Designing an antibody Fv against a Dysgonomonas DUF2786 protein

The target is a DUF2786 domain-containing protein from Dysgonomonas: MTKSDLIRKIKLILKHDNINKAENAGAKQGLEKALEILESNQRDLSGLDELDTTQAKAIAKFAIDFNNMKHNGEFFVALGESIEGKVPDEQFYKKLWKIMDEQNKKS

The starting Fv, numbered sequentially along each chain, is: VH: QVQLQQPGAELVQPGTSVRLSCKASGYTFTRYDMHWVKQRPGQGLEWIGEIIPEIGKINYNEKFKTKATLTVDKSSSTAYMQLSSLTSEDSAVYYCTRLDYDTNALDYWGQGTLVTVSA VL: DIQMTQSPASLSASVGETVTITCRASGNIGKYLAWYQQKQGKSPQLLVYNANNLADGVPSRFSGSESGTQYSLKINSLQPEDFGSYYCQHHHYSSLTFGSGTKLELK

Predicted structure:
Amino acid sequence: MTKSDLIRKIKLILKHDNINKAENAGAKQGLEKALEILESNQRDLSGLDELDTTQAKAIAKFAIDFNNMKHNGEFFVALGESIEGKVPDEQFYKKLWKIMDEQNKKS
Amino acid sequence: QVQLQQPGAELVQPGTSVRLSCKASGYTFTRYDMHWVKQRPGQGLEWIGEIIPEIGKINYNEKFKTKATLTVDKSSSTAYMQLSSLTSEDSAVYYCTRLDYDTNALDYWGQGTLVTVSA
Amino acid sequence: DIQMTQSPASLSASVGETVTITCRASGNIGKYLAWYQQKQGKSPQLLVYNANNLADGVPSRFSGSESGTQYSLKINSLQPEDFGSYYCQHHHYSSLTFGSGTKLELK
């Protein structure tokens, strides 16, 4: 997935009505920060401490890791499907947990 | 070369409906969102709404939610806007224009369709 | 929703002068502001995106800038082809707003 494709995918997620649900507030903040990170090509962890939730910080970190070529962006596809209601919330949490756990072990 | 082709003019009667077309060429139709913009004579630009061809989602300016209906035909790369219950307030130029996700801006515009609502 | 307050509504200037057109956003919109030029009887054309990036083919006498929620379009050394109307525009994921416009006329 190219950076341009990833930016487009994130912007599509942010256009979905479900992004404004209370349970998605951390995802919304994280995705907005992820766009800043991708568009600026930020490669360090600066600014993540300003985010309100662990979810927002994790989402923003995946954008940094993408800029550092550590993955192909599949996390954002999965997150988008969950927010759009295509994957049950329980399955989304399991998938997110697994991705985050694998990323923490590699860092 | 990116082109958005619109008919030049439509003359219509009050109380009727009209469907405006916007034929896209020179790019992958589903990779860009299509926006519609109203401009009354001597007035500014007014956003009507957008349609996202890849997912079929439509976002309207609330002012136009009951006036305009946006659709696409992906097989012909054509966007449509239907205006209903026409009044003299609907007499304007209507532009289609595409949103580029990399720039977050409207980078190509049709030439506009002049809609004239007359008794 | 974000409101865009554009000023002045009209502006008279001579060829060779430098002019500035301003838009103020009612909230934080970051870099997500564009400027358009519309010549009489023609479609709008993109001039500036992301507050300060020139679109392809736009002369370097045009520049955009931001300070807080205030955004400016500066035209150095006006040319005869620069007269017309100018609009700022903000796009949030589900909405888009134009400023009211500035008509730039030859003095």
């Amino acid at each position: 997935m190219t950076k341009s494709d990833l930016i487009r995918k994130i912007k599509l997620i942010l256009k979905h009505d479900n992004i404004n649900k209370a349970e998605n507030a951390g995802a919304k903040q994280g995705l907005e920060k992820a766009l800043e990170i991708l568009e600026s090509n930020q490669r360090d962890l600066s600014g993540l401490d300003e985010l309100d939730t662990t979810q927002a910080k994790a989402i923003a970190k995946f954008a940094i890791d993408f800029n550092n070529m550590k993955h192909n962006g599949e996390f954002f596809v999965a997150l988008g499907e969950s927010i759009e209601g295509k994957v049950p919330d329980e399955q989304f949490y399991k998938k997110l947990w697994k991705i985050m756990d694998e990323q923490n072990k590699k860092s | 070369q990116v082109q958005l082709q619109q008919p030049g003019a439509e003359l219509v009667q009050p109380g009727t409906s009209v469907r405006l077309s916007c034929k896209a060429s020179g790019y992958t139709f589903t990779r860009y969102d299509m926006h519609w913009v109203k401009q009354r004579p001597g007035q500014g630009l007014e956003w009507i709404g957008e349609i996202i061809p890849e997912i079929g989602k439509i976002n309207y300016n609330e002012k136009f939610k009951t006036k305009a209906t946006l659709t696409v035909d992906k097989s012909s790369s054509t966007a449509y806007m239907q205006l209903s219950s026409l009044t003299s307030e609907d007499s304007a130029v209507y532009y289609c224009t595409r949103l580029d996700y990399d720039t977050n801006a409207l980078d190509y515009w049709g030439q506009g369709t002049l809609v004239t609502v007359s008794a | 929703d974000i409101q865009m307050t554009q000023s002045p509504a009209s502006l008279s200037a001579s060829v060779g002068e430098t002019v500035t057109i301003t838009c103020r956003a009612s909230g934080n919109i970051g870099k997500y502001l564009a400027w358009y030029q519309q010549k009489q009887g023609k479609s709008p054309q993109l001039l500036v995106y992301n507050a300060n990036n020139l679109a392809d083919g736009v002369p370097s006498r045009f520049s955009g800038s931001e300070s807080g929620t205030q955004y400016s379009l500066k035209i150095n050394s006006l040319q005869p082809e620069d007269f017309g109307s100018y609009y700022c525009q903000h796009h949030h994921y589900s909405s888009l707003t134009f400023g009211s416009g500035t008509k730039l006329e030859l003095k």

Every structure and binding outcome here is computed, and none is measured.

The first design makes the swaps heavy D102N and heavy T103Y, and is predicted to bind more strongly than the start. Heavy D102 hydrogen-bonds to target S4, while the neutral asparagine bonds to that residue's backbone and also rests against it. Heavy position 103 has no lasting contact before or after, but the two effects cannot be separated. Both swaps enter the template, the best design so far, on which each new design is built and judged.

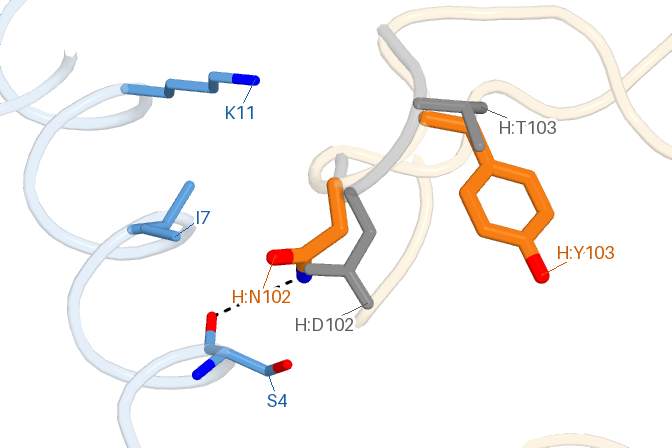
Heavy D102N and T103Y near target S4, I7 and K11, with old side chains gray, new ones orange and target residues blue. Each close-up shows one of several predicted models, with close polar atoms joined by dashes; a bond that most other predictions lack is treated as absent in the text.

Heavy I52V with light Y32G is predicted to reduce affinity. The valine still lies against target K15, but glycine gives up the tyrosine's hydrogen bond and packing with target E39. Hydrogen bonds from heavy N102 to target S4 and light H91 to target K15 also disappear, making the missing ring the likelier cause.

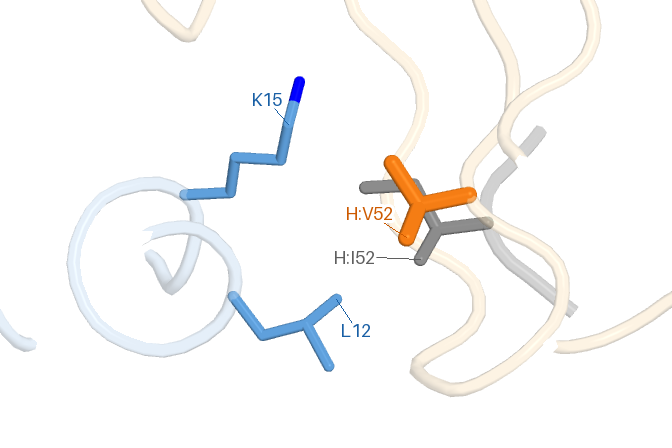
Heavy I52V beside target L12 and K15.

Modelled affinity falls sharply after heavy R31Q and heavy I52E. In the template, heavy R31 forms a salt bridge with target D5 and lies against target R8 despite their like charges, while heavy I52 touches target K15. The variant has no reliable pose, so the lost salt bridge and nonpolar contact are only possible explanations.

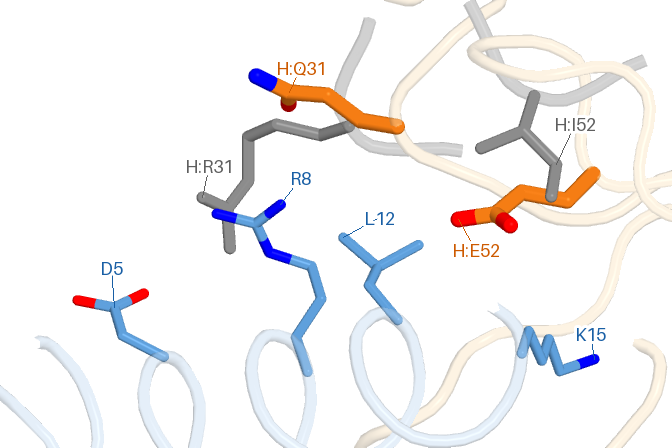
Heavy R31Q and I52E with target D5, R8, L12 and K15.

For light Y32S, the computed verdict is an impaired binder. Serine keeps a hydroxyl but seems too short to reach target E39. The heavy N102 and light H91 hydrogen bonds vanish again, suggesting that the tyrosine also steadies the wider interface.

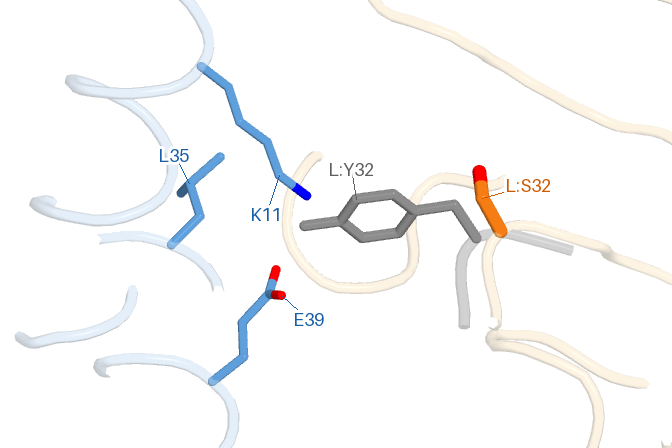
Light Y32S with target K11, L35 and E39.

Versus the template, the design with heavy E50R and light Y93E is expected to be a far weaker binder. Heavy E50 pairs with target K15, so arginine would put a positive charge beside another. Glutamate would also replace the light Y93 ring against nonpolar target L14 and L35. Either could hurt, but the complex is too uncertain to say.

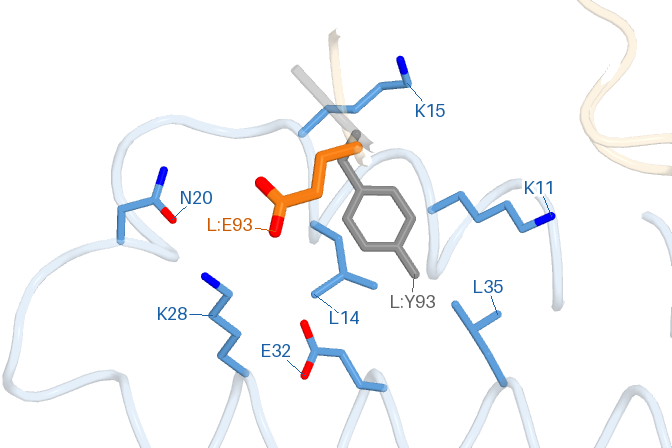
Light Y93E, laid onto the template's pose, near target L14, K15, E32 and L35.

Heavy N102L with light Y93L is predicted to lower affinity. The heavy leucine has no amide to bond with target S4, and only grazes it and target I7. The light leucine keeps target L14 and the backbone bond to target K15, but trades target L35 for K11. Heavy N104 gains a hydrogen bond to target K11, while target K15 loses its heavy Y101 packing and light H91 bond.

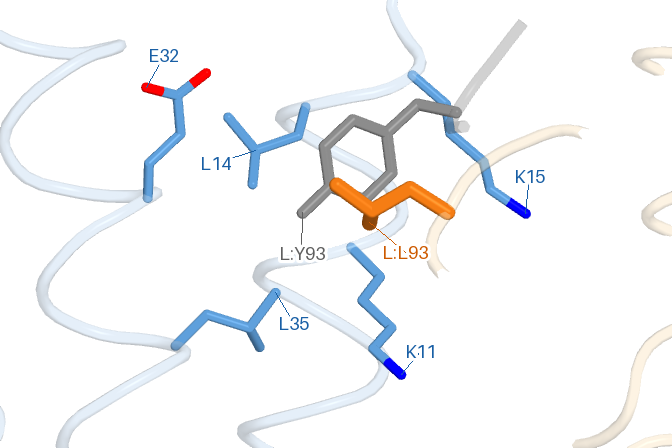
Light Y93L among target K11, L14, K15, E32 and L35.

Computed affinity decreases following heavy Y101P and light Y93L. Heavy Y101 spans target R8, K11, L12 and K15, whereas proline keeps only the R8 packing and the backbone bond to K11. The light leucine loses target L35 and the backbone bond to target K15. New heavy N104 bonds to target K11 and E39 apparently cannot compensate.

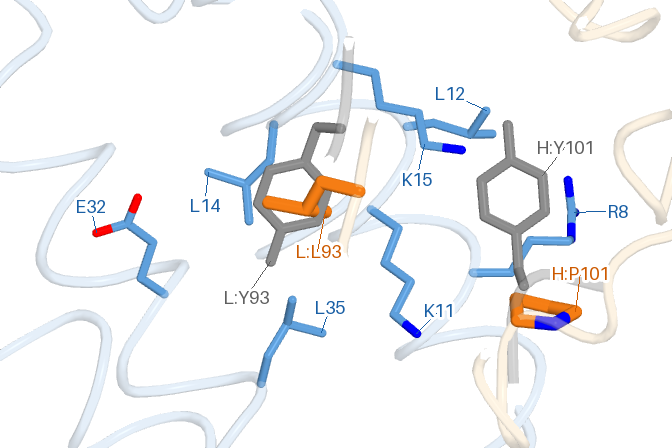
Heavy Y101P and light Y93L with target R8, K11, L12, L14, K15 and L35.

For heavy D33L with heavy E54T, the prediction is a severely impaired binder. Heavy D33 forms a salt bridge with target K15, and heavy E54 forms one with target R8. Neutral replacements can make neither, a plausible cause, although the variant cannot be placed with confidence.

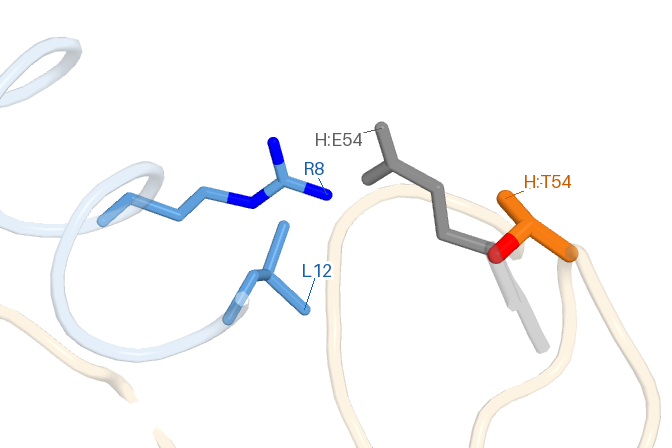
Heavy E54T, laid onto the template's pose, near target R8 and L12.

The design with heavy E54D and light K31R is expected to bind about as well as the template. Aspartate, though shorter, keeps the salt bridge to target R8. Light K31 has no stable contact in the template, and arginine only brushes target E39. Neither swap is kept.

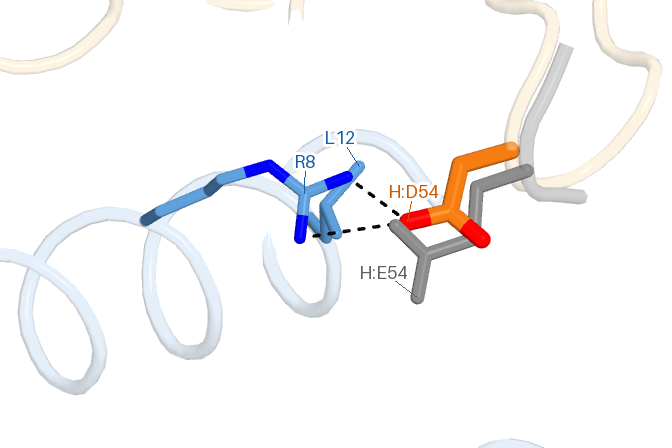
Heavy E54D beside target R8 and L12.

Light Y93W is predicted to preserve affinity. Tryptophan retains the packing with target L14 and L35 and the backbone bond to target K15, and its larger ring also lies against target K11 and K15. The extra contact brings no clear benefit, and the template stays unchanged.

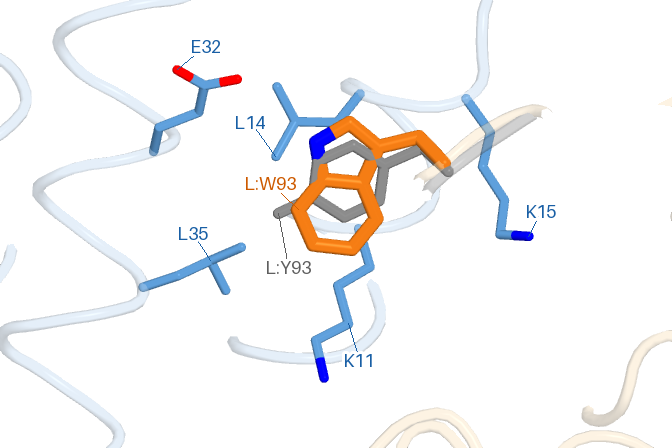
Light Y93W among target K11, L14, K15, E32 and L35.

Modelled affinity drops steeply with heavy N102L alone. Leucine exchanges the hydrogen bond to target S4 for packing against target I7, and target K15 again loses its heavy Y101 packing and light H91 bond. A small polar side chain seems to suit this position. The contacts do not clearly explain why the loss is milder alongside light Y93L.

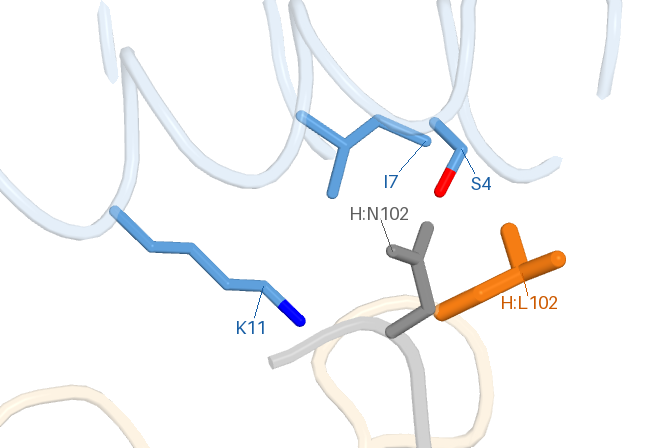
Heavy N102L with target S4, I7 and K11.

For heavy E54Y, the computed verdict is a poorer binder. Tyrosine reaches target L12 but gives up the salt bridge to target R8, which also loses its bonds to the backbones of heavy T30 and R31. Since aspartate is tolerated here, a negative charge probably helps hold that arginine in place.

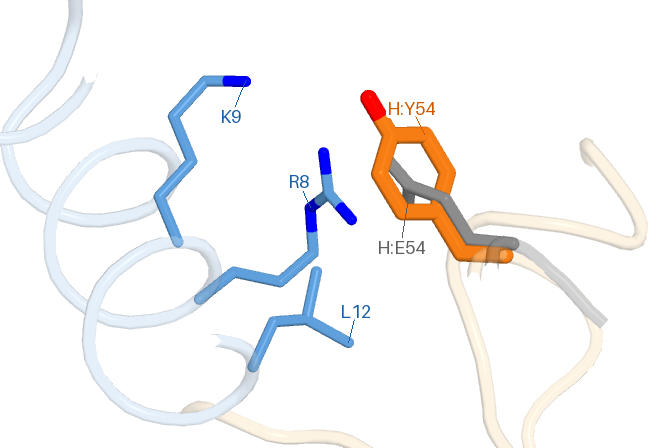
Heavy E54Y near target R8, K9 and L12.

Versus the template, light Y32R is predicted to give a much weaker binder. Arginine might seem a natural partner for target E39, but no dependable pose emerges. Taken with glycine and serine, this suggests that the position needs the tyrosine's ring and reach, which charge cannot replace.

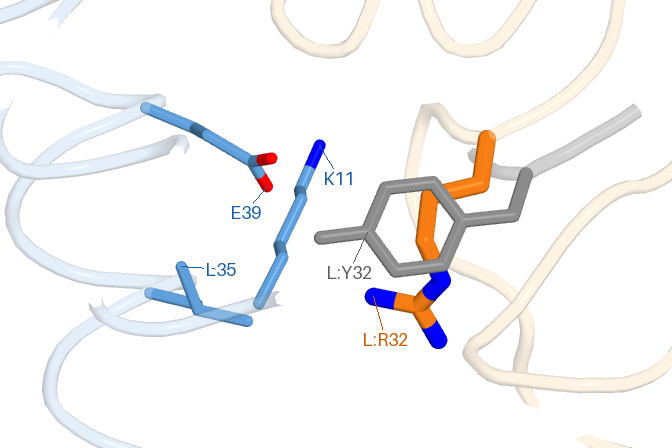
Light Y32R with target K11, L35 and E39.

Light K31L with light H92K is predicted to enhance affinity. Neither original residue holds a steady contact in the template, nor does the leucine, and the new lysine only skims target E32. Attraction to that glutamate may help, but the contacts do not really explain the gain. Both swaps join the template.

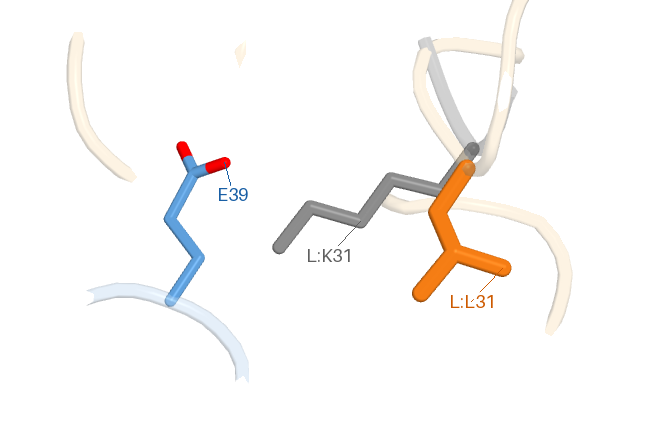
Light K31L near target E39.

On this template, computed affinity increases following light Y93W. The tyrosine now lies against target E32 as well as L14 and L35. Tryptophan keeps both leucines, adds target K11 and hydrogen-bonds to target E32, presumably through its ring NH. Light Y32 also gains packing with target K11. The same swap is neutral on the earlier template, where the E32 bond is absent, so its value seems to depend on the surrounding residues. It is carried forward.

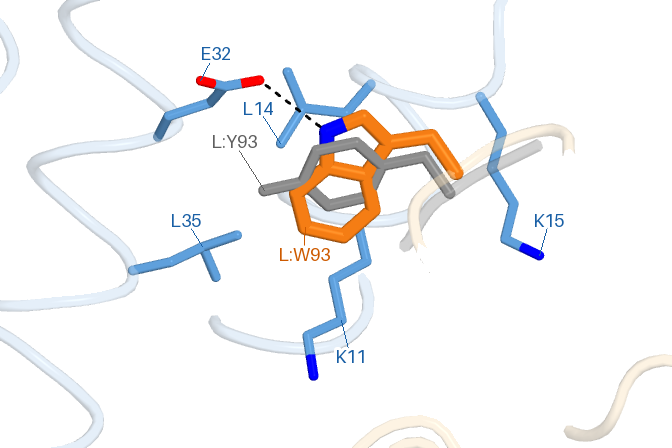
Light Y93W with target K11, L14, K15, E32 and L35.

For heavy Y101N, the prediction is a greatly impaired binder. Asparagine still touches target R8 and K11 but no longer reaches target L12 or K15, and heavy T30 and R31 lose their backbone bonds to target R8. New salt bridges, from heavy D33 to target R8 and light K92 to target E32, apparently cannot replace the broad ring.

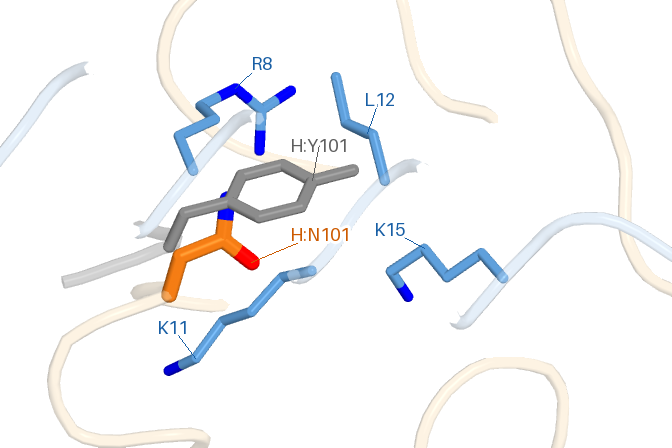
Heavy Y101N among target R8, K11, L12 and K15.

The light L96M design is expected to bind about as well as the template. Neither side chain makes a lasting target contact, and both are nonpolar and similar in size, which fits the lack of change. The swap is not kept.

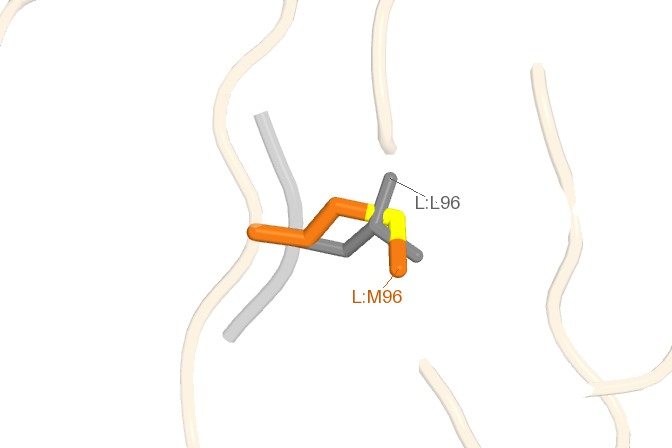
Light L96M, with no target residue close enough to draw.

Heavy T30H with heavy N104R is predicted to reduce affinity greatly. Heavy T30 bonds to target R8 through its backbone, which histidine could in principle also do. Heavy N104 sits just beside target K11, where arginine may bring crowding and repulsion. Without a trustworthy pose, neither swap can be singled out.

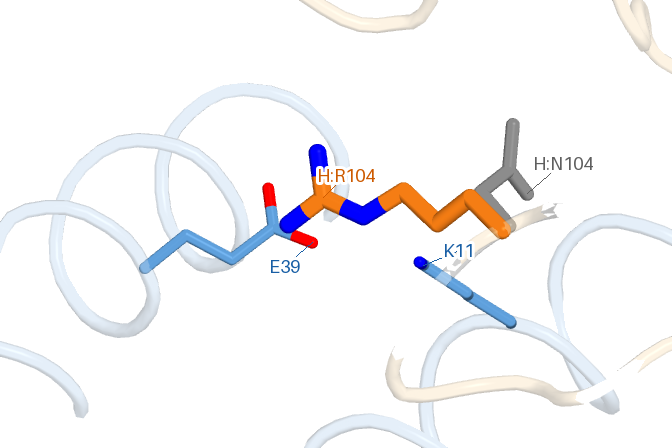
Heavy N104R, laid onto the template's pose, near target K11 and E39.

The best design overall carries heavy D102N and T103Y with light K31L, H92K and Y93W. It is predicted to bind far better than the start, with moderate confidence in its modelled interface. Its sequence is: VH: QVQLQQPGAELVQPGTSVRLSCKASGYTFTRYDMHWVKQRPGQGLEWIGEIIPEIGKINYNEKFKTKATLTVDKSSSTAYMQLSSLTSEDSAVYYCTRLDYNYNALDYWGQGTLVTVSA VL: DIQMTQSPASLSASVGETVTITCRASGNIGLYLAWYQQKQGKSPQLLVYNANNLADGVPSRFSGSESGTQYSLKINSLQPEDFGSYYCQHHKWSSLTFGSGTKLELK

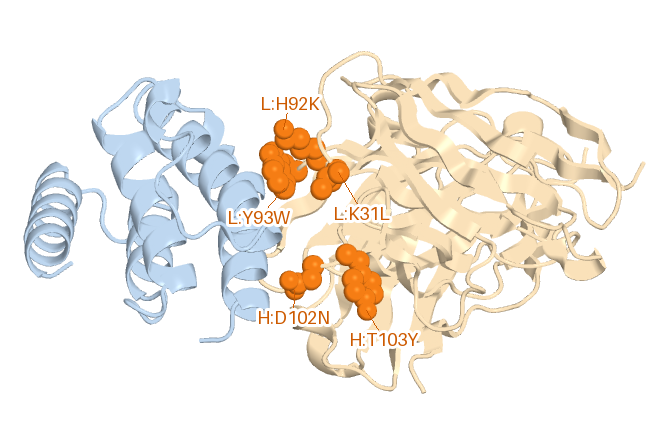
The whole final complex, with the target pale blue, the binder pale orange and side chains that differ from the start as orange spheres.

The predictions favor a binder that meets this target's basic helical surface with acids: heavy D33 and E50 for target K15, and glutamate or aspartate at heavy 54 for target R8. Heavy R31 and K57 pair with target D5 and D17. Among these charged positions, only heavy 54 is tested alone.

They also favor large aromatic side chains: heavy Y101 across target R8, K11, L12 and K15, light Y32 at target E39, and light W93 by target L14, E32 and L35. The tryptophan's advantage appears only with light L31 and K92 present. Heavy 102 is best served by a small polar residue that bonds to target S4. The changes to avoid are shrinking those rings, removing or reversing the acids that pair with target R8 and K15, placing arginine at light 32, and trading a salt bridge or hydrogen bond for nonpolar contact alone.